Student: The target is sulfurtransferase TusE from Clostridia: MLPPVEQREAIKAKAEQRGINLTEDHWRLIEVSYAYYQKHQTICTLRKLIKLSGLEKKRIYQLFPGNPIGEISQITGLPMPKEC

The starting nanobody is: QVQLVESGGGLVQAGGSLRLSCAASRSTFPILLWGWYRQAPGKQRELVADIWDNGVIDYADSVKGRFTIARDNAKNTAYLQMNSLKPEDTAVYYCNAYLEGHVGNGLWGQGTQVTVSS

In silico complex, binder last:
């Protein structure tokens, strides 16, 4: 596992490759998702992300258009949850 | 470097109470998520409670109604109030913290022993 500083830089690089310049609000969502994953071994759902981040759904879609959970998974390497 | 220091463990009779504290020394970063975990001999470490920087709290089912987690951001400290203790609560209790601005495994304390006698 990479040290925290190198993980942050790797995430930034992947986001830039996908056309996303990470702002403070982007990092809020990424950090919440990462901490949630370390606790639960699954990436959080959009509903959980809204609750834990304190950002509204509209803002989250502005930051990560289309599929916010999918975009966060791609730039962090966190796996998507298994569907039942 | 930020270090987490647990305190408040000890020996207590069943039905008693203990209050655990965890302080983050020399932290210049706010704590995103505080967690308390415990590990009994021969068992896996399990989540007891956590509290997010916006006040969202989660508890393990086995401690709901008996344990209360709190945080004091001014002191960079988390607390676990443990009431109605049972022998099965006997374990080493660890605090865990995720710093704002970091994406990693978080920081862990060295643990404090809690022993509940029948």
């Amino acid at each position: 596992m990479l040290p925290p500083v190198e993980q942050r830089e790797a995430i930034k690089a992947k986001a830039e490759q996908r056309g996303i310049n990470l702002t403070e609000d982007h990092w809020r969502l990424i950090e919440v998702s990462y901490a949630y994953y370390q606790k639960h071994q699954t990436i959080c759902t959009l509903r959980k992300l809204i609750k834990l981040s304190g950002l509204e759904k509209k803002r989250i879609y502005q930051l990560f258009p289309g599929n916010p959970i999918g975009e966060i998974s791609q730039i962090t390497g966190l796996p998507m949850p298994k569907e039942c | 470097q930020v270090q987490l220091v647990e305190s408040g463990g000890g020996l207590v009779q069943a039905g008693g109470s203990l209050r655990l504290s965890c302080a983050a020394s020399r932290s210049t970063f706010p704590i995103l998520l505080w967690g308390w975990y415990r590990q009994a001999p021969g068992k896996q470490r399990e989540l007891v409670a956590d509290i997010w920087d916006n006040g969202v709290i989660d508890y393990a089912d086995s401690v709901k109604g008996r344990f209360t987690i709190a945080r004091d951001n001014a002191k960079n400290t988390a607390y676990l109030q443990m009431n109605s203790l049972k022998p099965e609560d006997t374990a080493v209790y660890y605090c865990n913290a995720y710093l704002e601005g970091h994406v990693g495994n978080g920081l862990w304390g060295q643990g404090t022993q809690v022993t509940v006698s029948s």

Tutor: Every structure and effect on binding here is computed, a judgment from a predicted interface rather than a measurement.

Student: Numbering each chain sequentially, what do the binder mutations N54T and V103L do?

Tutor: They are expected to help greatly, and this mutant becomes the incumbent. In CDR2, T54 keeps a hydrogen bond to the target's L52 backbone and packs against that residue, but gives up the bond to K51. In CDR3, L103 retains valine's contacts with target Q7, I11, E31 and Y34, and its backbone now bonds to E31, though binder G101 loses its bond to target R8. Leucine's longer reach may fill this patch better.

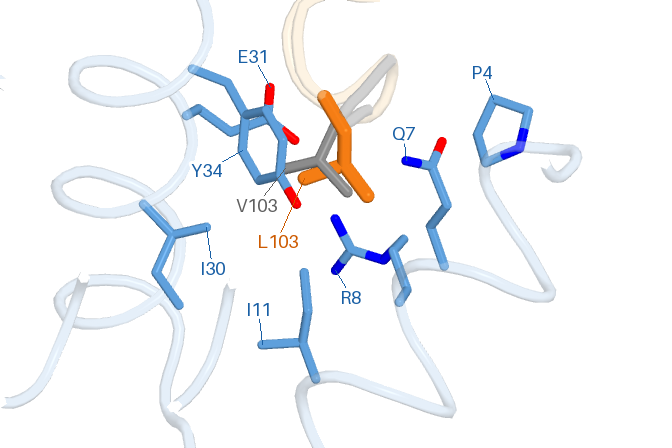
V103L beside target I11, E31 and Y34, with the old side chain gray, the new one orange and target residues blue. Each close-up shows one of several predicted models, with close polar atoms joined by dashes; the text counts only contacts that most of the models share.

Student: Building on that, what about D53N with G104M?

Tutor: This is expected to be a much weaker binder, and no reliable pose emerges. D53 forms a salt bridge with target R28, which neutral asparagine cannot do. G104 lies just off target E31, Y34, A35 and Q38, where methionine may not fit. Either mutation could be responsible.

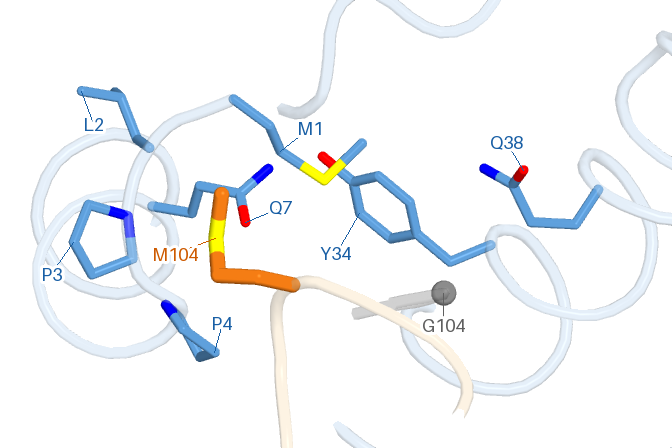
G104M laid onto the incumbent's pose, near target Q7, Y34 and Q38.

Student: And E100R with L103I?

Tutor: Little change is expected, so the incumbent stays. E100 only grazes target E31, whereas R100 forms a salt bridge with it but sits near the like charge of target R28. I103 adds contacts with target W27 and I30 while losing the backbone bond to E31, and binder G101 regains its bond to target R8. Gains and losses may cancel.

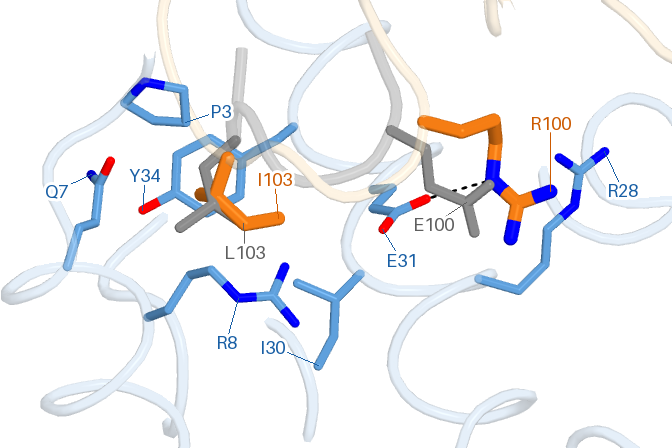
L103I and E100R among target R28, I30, E31 and Y34.

Student: How do Y98I and G106P fare?

Tutor: The pair is expected to help, and both mutations join the incumbent. I98 covers target A35 and Q38 as tyrosine does, with a smaller side chain. G106 has no steady contact, but P106 rests against target Q38. Proline may also stiffen CDR3, though I cannot divide the credit.

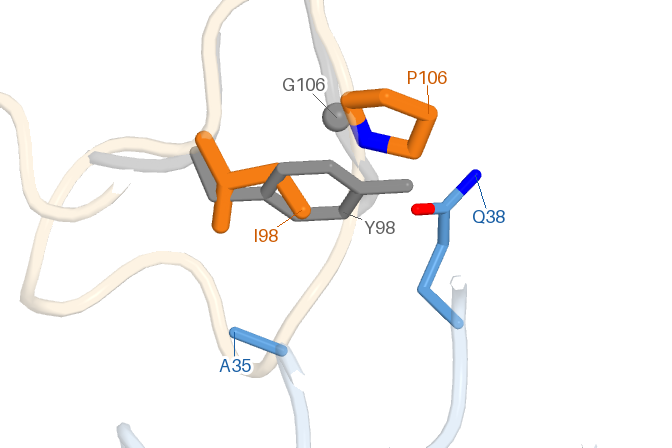
Y98I and G106P beside target A35 and Q38.

Student: What happens with N105W and P106N?

Tutor: The mutant is expected to bind about as well, and is not kept. Position 105 stays peripheral, brushing target M1 instead of P4. N106 largely lets go of target Q38, while binder L32 picks up target A35 and binder H102 gains a backbone bond to target E31. Proline therefore does not look indispensable.

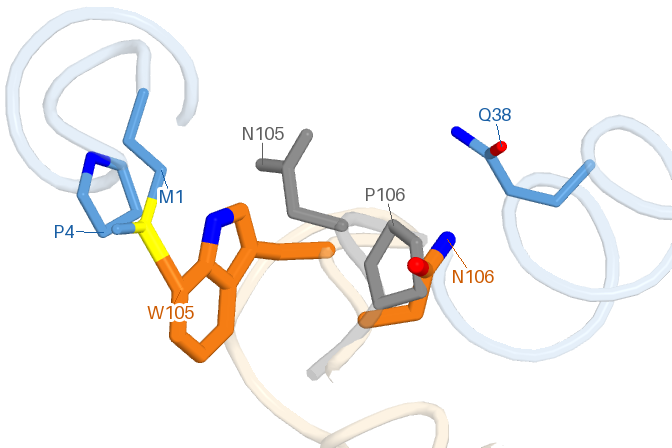
N105W and P106N with target M1, P4 and Q38.

Student: Suppose the incumbent takes W52Y and T54N.

Tutor: That is expected to hurt badly. The binder's W52 spans target V32, A35, Y36 and L52, a largely hydrophobic surface suited to its broad ring. Tyrosine holds only L52. N54 restores the bond to the target's K51 backbone, but the salt bridge that the incumbent's E100 now makes with target R28 disappears. The lost ring coverage is the likelier cause.

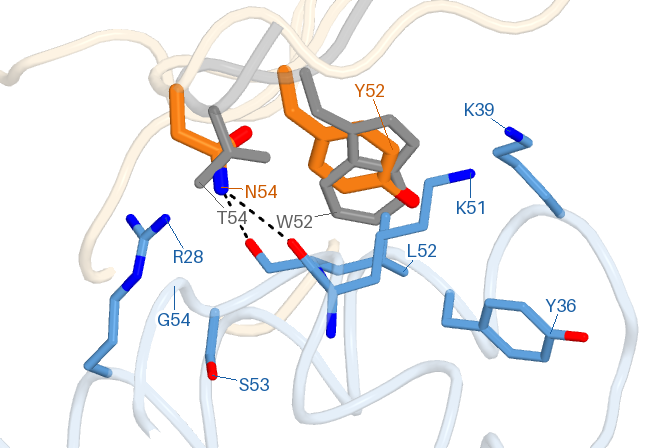
T54N and W52Y near target Y36, K51 and L52.

Student: What about L32I with W52E?

Tutor: A far weaker binder is expected, with no dependable pose. L32, in CDR1, normally lies against target E31 and V32, and isoleucine changes its shape. Glutamate at binder position 52 replaces the large ring with a charge facing a hydrophobic surface, plausibly the greater disruption.

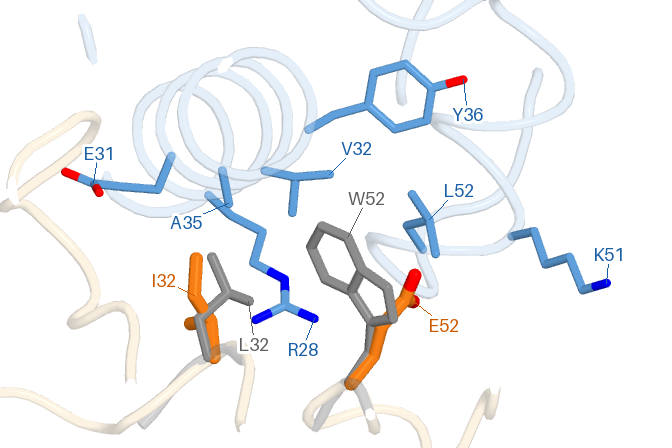
W52E and L32I laid onto the incumbent's pose, by target E31, V32, Y36 and L52.

Student: And T54N paired with E100L?

Tutor: They are expected to make no real difference, so the incumbent stands. N54 bonds to the backbone of target K51 as well as L52. L100 still touches target E31 but cannot bridge to R28, and binder W52 loses target Y36. This tolerance of asparagine suggests that V103L drives the first gain and W52Y the loss seen alongside T54N.

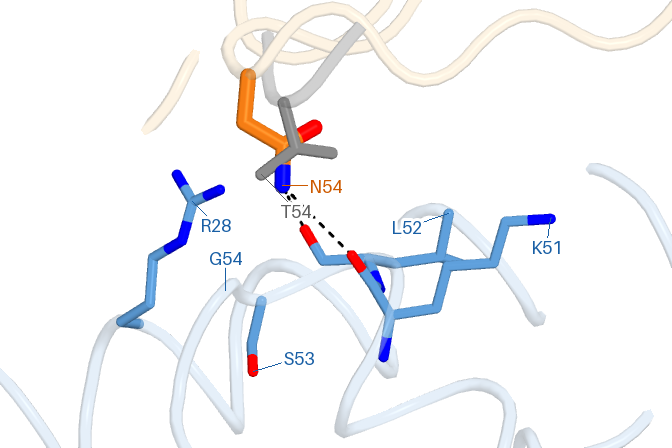
T54N beside target K51, L52 and S53.

Student: What do L103I and G104I do together?

Tutor: They are expected to hurt severely. The pose shifts, with I104 reaching target P4 and V5. I103 abandons the Q7, R8 and I11 contacts that leucine has in the incumbent, and its backbone bonds to target Q38 instead of E31. Binder L32 also loses target V32. Since L103I is tolerated in an earlier mutant, bulk at 104 is a reasonable suspect.

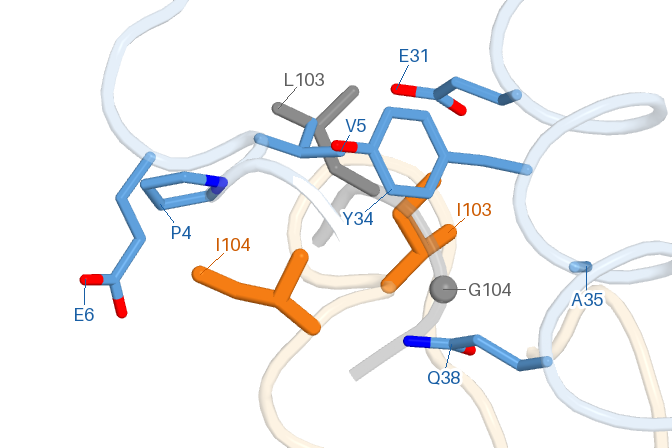
L103I and G104I with target P4, V5, E31, Y34 and Q38.

Student: How about D53I and L103H?

Tutor: This mutant is expected to be a weaker binder. I53 loses the salt bridge and hardly reaches target R28. H103 keeps much of leucine's packing and adds hydrogen bonds to target E31 and the P4 backbone, but no longer touches I11. The new polar bonds apparently do not offset the lost charge pair and hydrophobic contact.

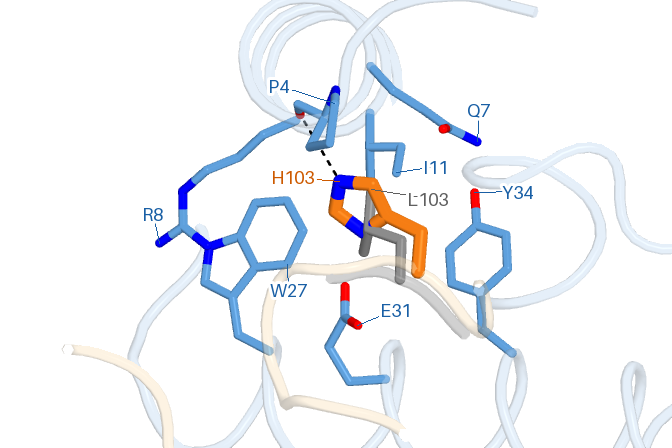
L103H among target P4, R8, I11, E31 and Y34.

Student: What is the outlook for W52I with P106L?

Tutor: Expect a much weaker binder, for which no trustworthy pose is found. Isoleucine is hydrophobic but probably too small to stretch across target V32, A35, Y36 and L52 as tryptophan does. P106L also replaces the proline against target Q38, although that position tolerates asparagine.

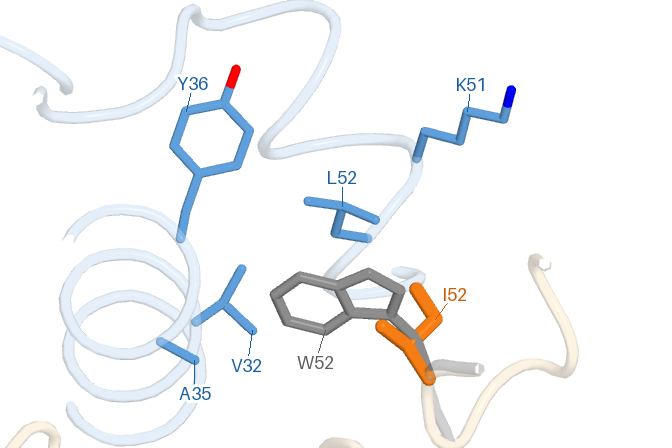
W52I laid onto the incumbent's pose, facing target V32, A35, Y36 and L52.

Student: And W52Y with D53Q?

Tutor: These are expected to hurt a great deal. Tyrosine again holds only target L52, and Q53 has no lasting contact in place of the bridge to target R28. Binder T54 gains contacts along target K51, L52 and S53, seemingly too little to compensate.

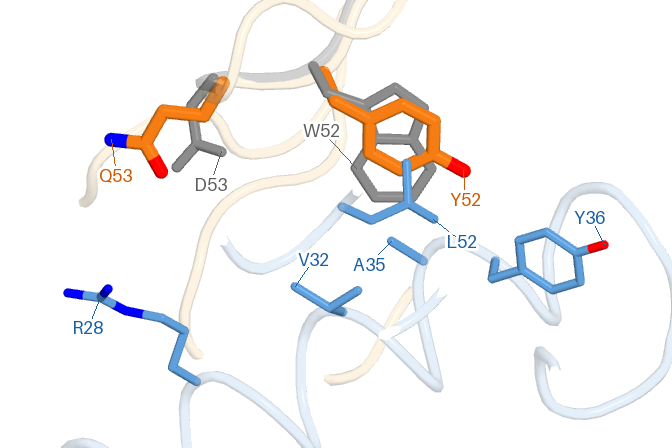
W52Y and D53Q near target R28, V32, Y36 and L52.

Student: What comes of I98M and L103D?

Tutor: Binding is expected to be far weaker. D103 leaves leucine's patch and merely skims the target's N-terminus and R8. A short, negative side chain probably suits neither hydrophobic I11 nor acidic E31 there. M98 keeps target A35, but both it and binder P106 trade target Q38 for M1.

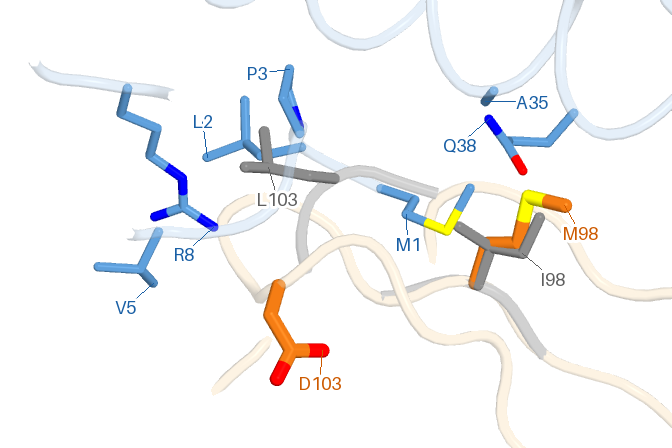
L103D and I98M, with the old binder laid onto the new pose, near target M1, R8, A35 and Q38.

Student: What about L103F and G104S?

Tutor: The pair is expected to hurt heavily. F103 still packs with target R8, I11 and Y34, but its backbone bond moves from E31 to Q38. S104 contacts target M1 and Y34 and bonds to Q7. Meanwhile binder D50 and E100 lose their salt bridges to target K39 and R28. Extra bulk at either position may push the loop out of place.

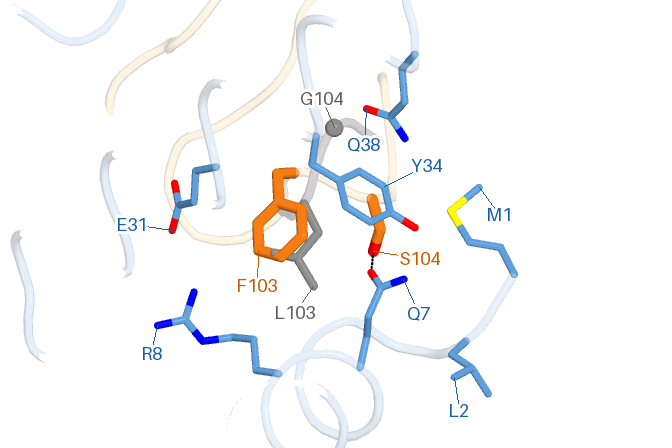
L103F and G104S among target Q7, R8, E31, Y34 and Q38.

Student: And L99Y with G104F?

Tutor: This too is expected to be a much weaker binder, without a credible pose. L99 only brushes target E31, so contacts say little about tyrosine there. Phenylalanine puts a ring where glycine lies near target Y34 and A35. Every mutant replacing G104 fares badly, suggesting a need for space or backbone flexibility, though each carries another mutation.

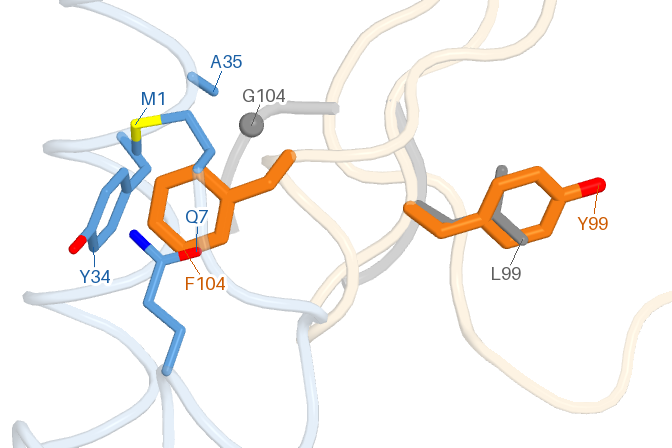
G104F and L99Y laid onto the incumbent's pose, near target Q7, Y34 and A35.

Student: How does L32I do alongside L103S?

Tutor: The combination is expected to hurt sharply. I32 keeps target E31 but loses V32. S103 bonds to target E31 and touches Y34, yet gives up Q7, R8 and I11, probably because it is too short. Binder E100 also loses its bridge to target R28.

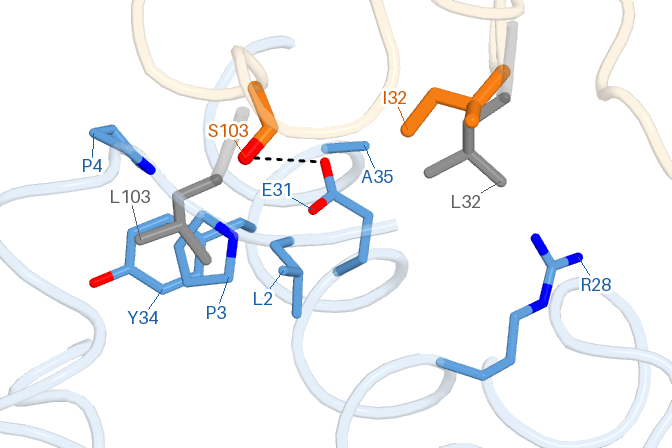
L103S and L32I with target R28, E31 and Y34.

Student: What about W52F with L103I?

Tutor: Conservative as they look, they are expected to give a far weaker binder. F52 retains all of tryptophan's partners, so its contacts do not explain the drop. I103 loses target Q7, R8 and I11, and its backbone bond switches from E31 to Q38. The bridges from binder D50 and E100 vanish too. With G104 intact here, isoleucine may be less harmless than it first appears, or the smaller ring may unsettle the fit.

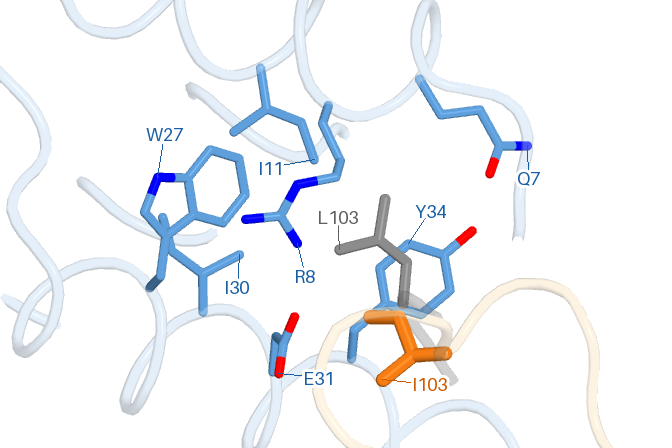
L103I with target Q7, R8, I11, E31 and Y34.

Student: And L32R with D53Q?

Tutor: They are expected to hurt greatly. R32 keeps leucine's contacts with target E31 and V32, but brings a positive charge close to target R28. Q53 makes no stable contact, and binder E100's bridge breaks as well. R28 thus loses its acidic partners and gains a likely repulsion.

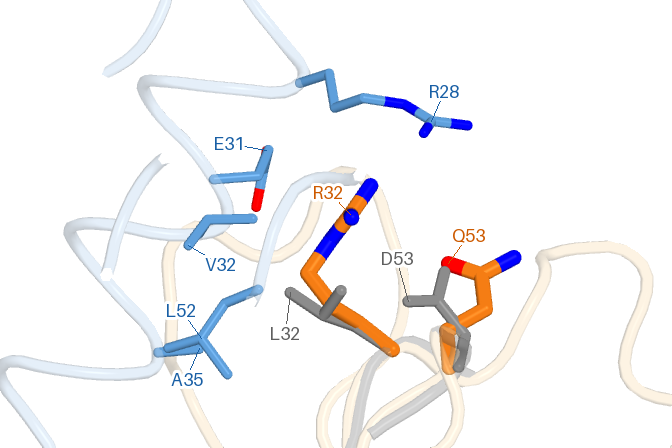
L32R and D53Q around target R28, E31 and V32.

Student: Which design comes out best overall?

Tutor: The incumbent carrying N54T, Y98I, V103L and G106P. It has a confidently predicted interface and is expected to be a much stronger binder than the start: QVQLVESGGGLVQAGGSLRLSCAASRSTFPILLWGWYRQAPGKQRELVADIWDTGVIDYADSVKGRFTIARDNAKNTAYLQMNSLKPEDTAVYYCNAILEGHLGNPLWGQGTQVTVSS

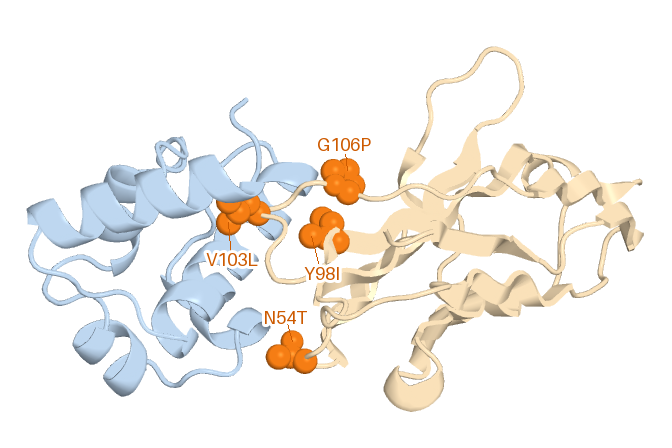
The final complex, with the target pale blue, the binder pale orange and side chains that differ from the start as orange spheres.

Student: So what does this target want from a binder?

Tutor: The predictions favor tryptophan at binder position 52, across target V32, A35, Y36 and L52, and leucine at 103, against target Q7, R8, I11 and Y34 with its backbone bonded to E31. They favor aspartate at 53 for target R28, glycine at 104, and leucine at 32 against target E31 and V32. Binder D50 pairs with target K39 and V56 packs against target K51 and L52, but neither is varied. I98 and P106 together suit the surface around target A35 and Q38, while positions 54, 100, 105 and 106 tolerate some change.

The predictions argue against a smaller residue at 52, a short polar one at 103, any side chain at 104, and removing the negative charge at 53. Because the mutations come in pairs, each preference is an inference, best supported where different mutants agree.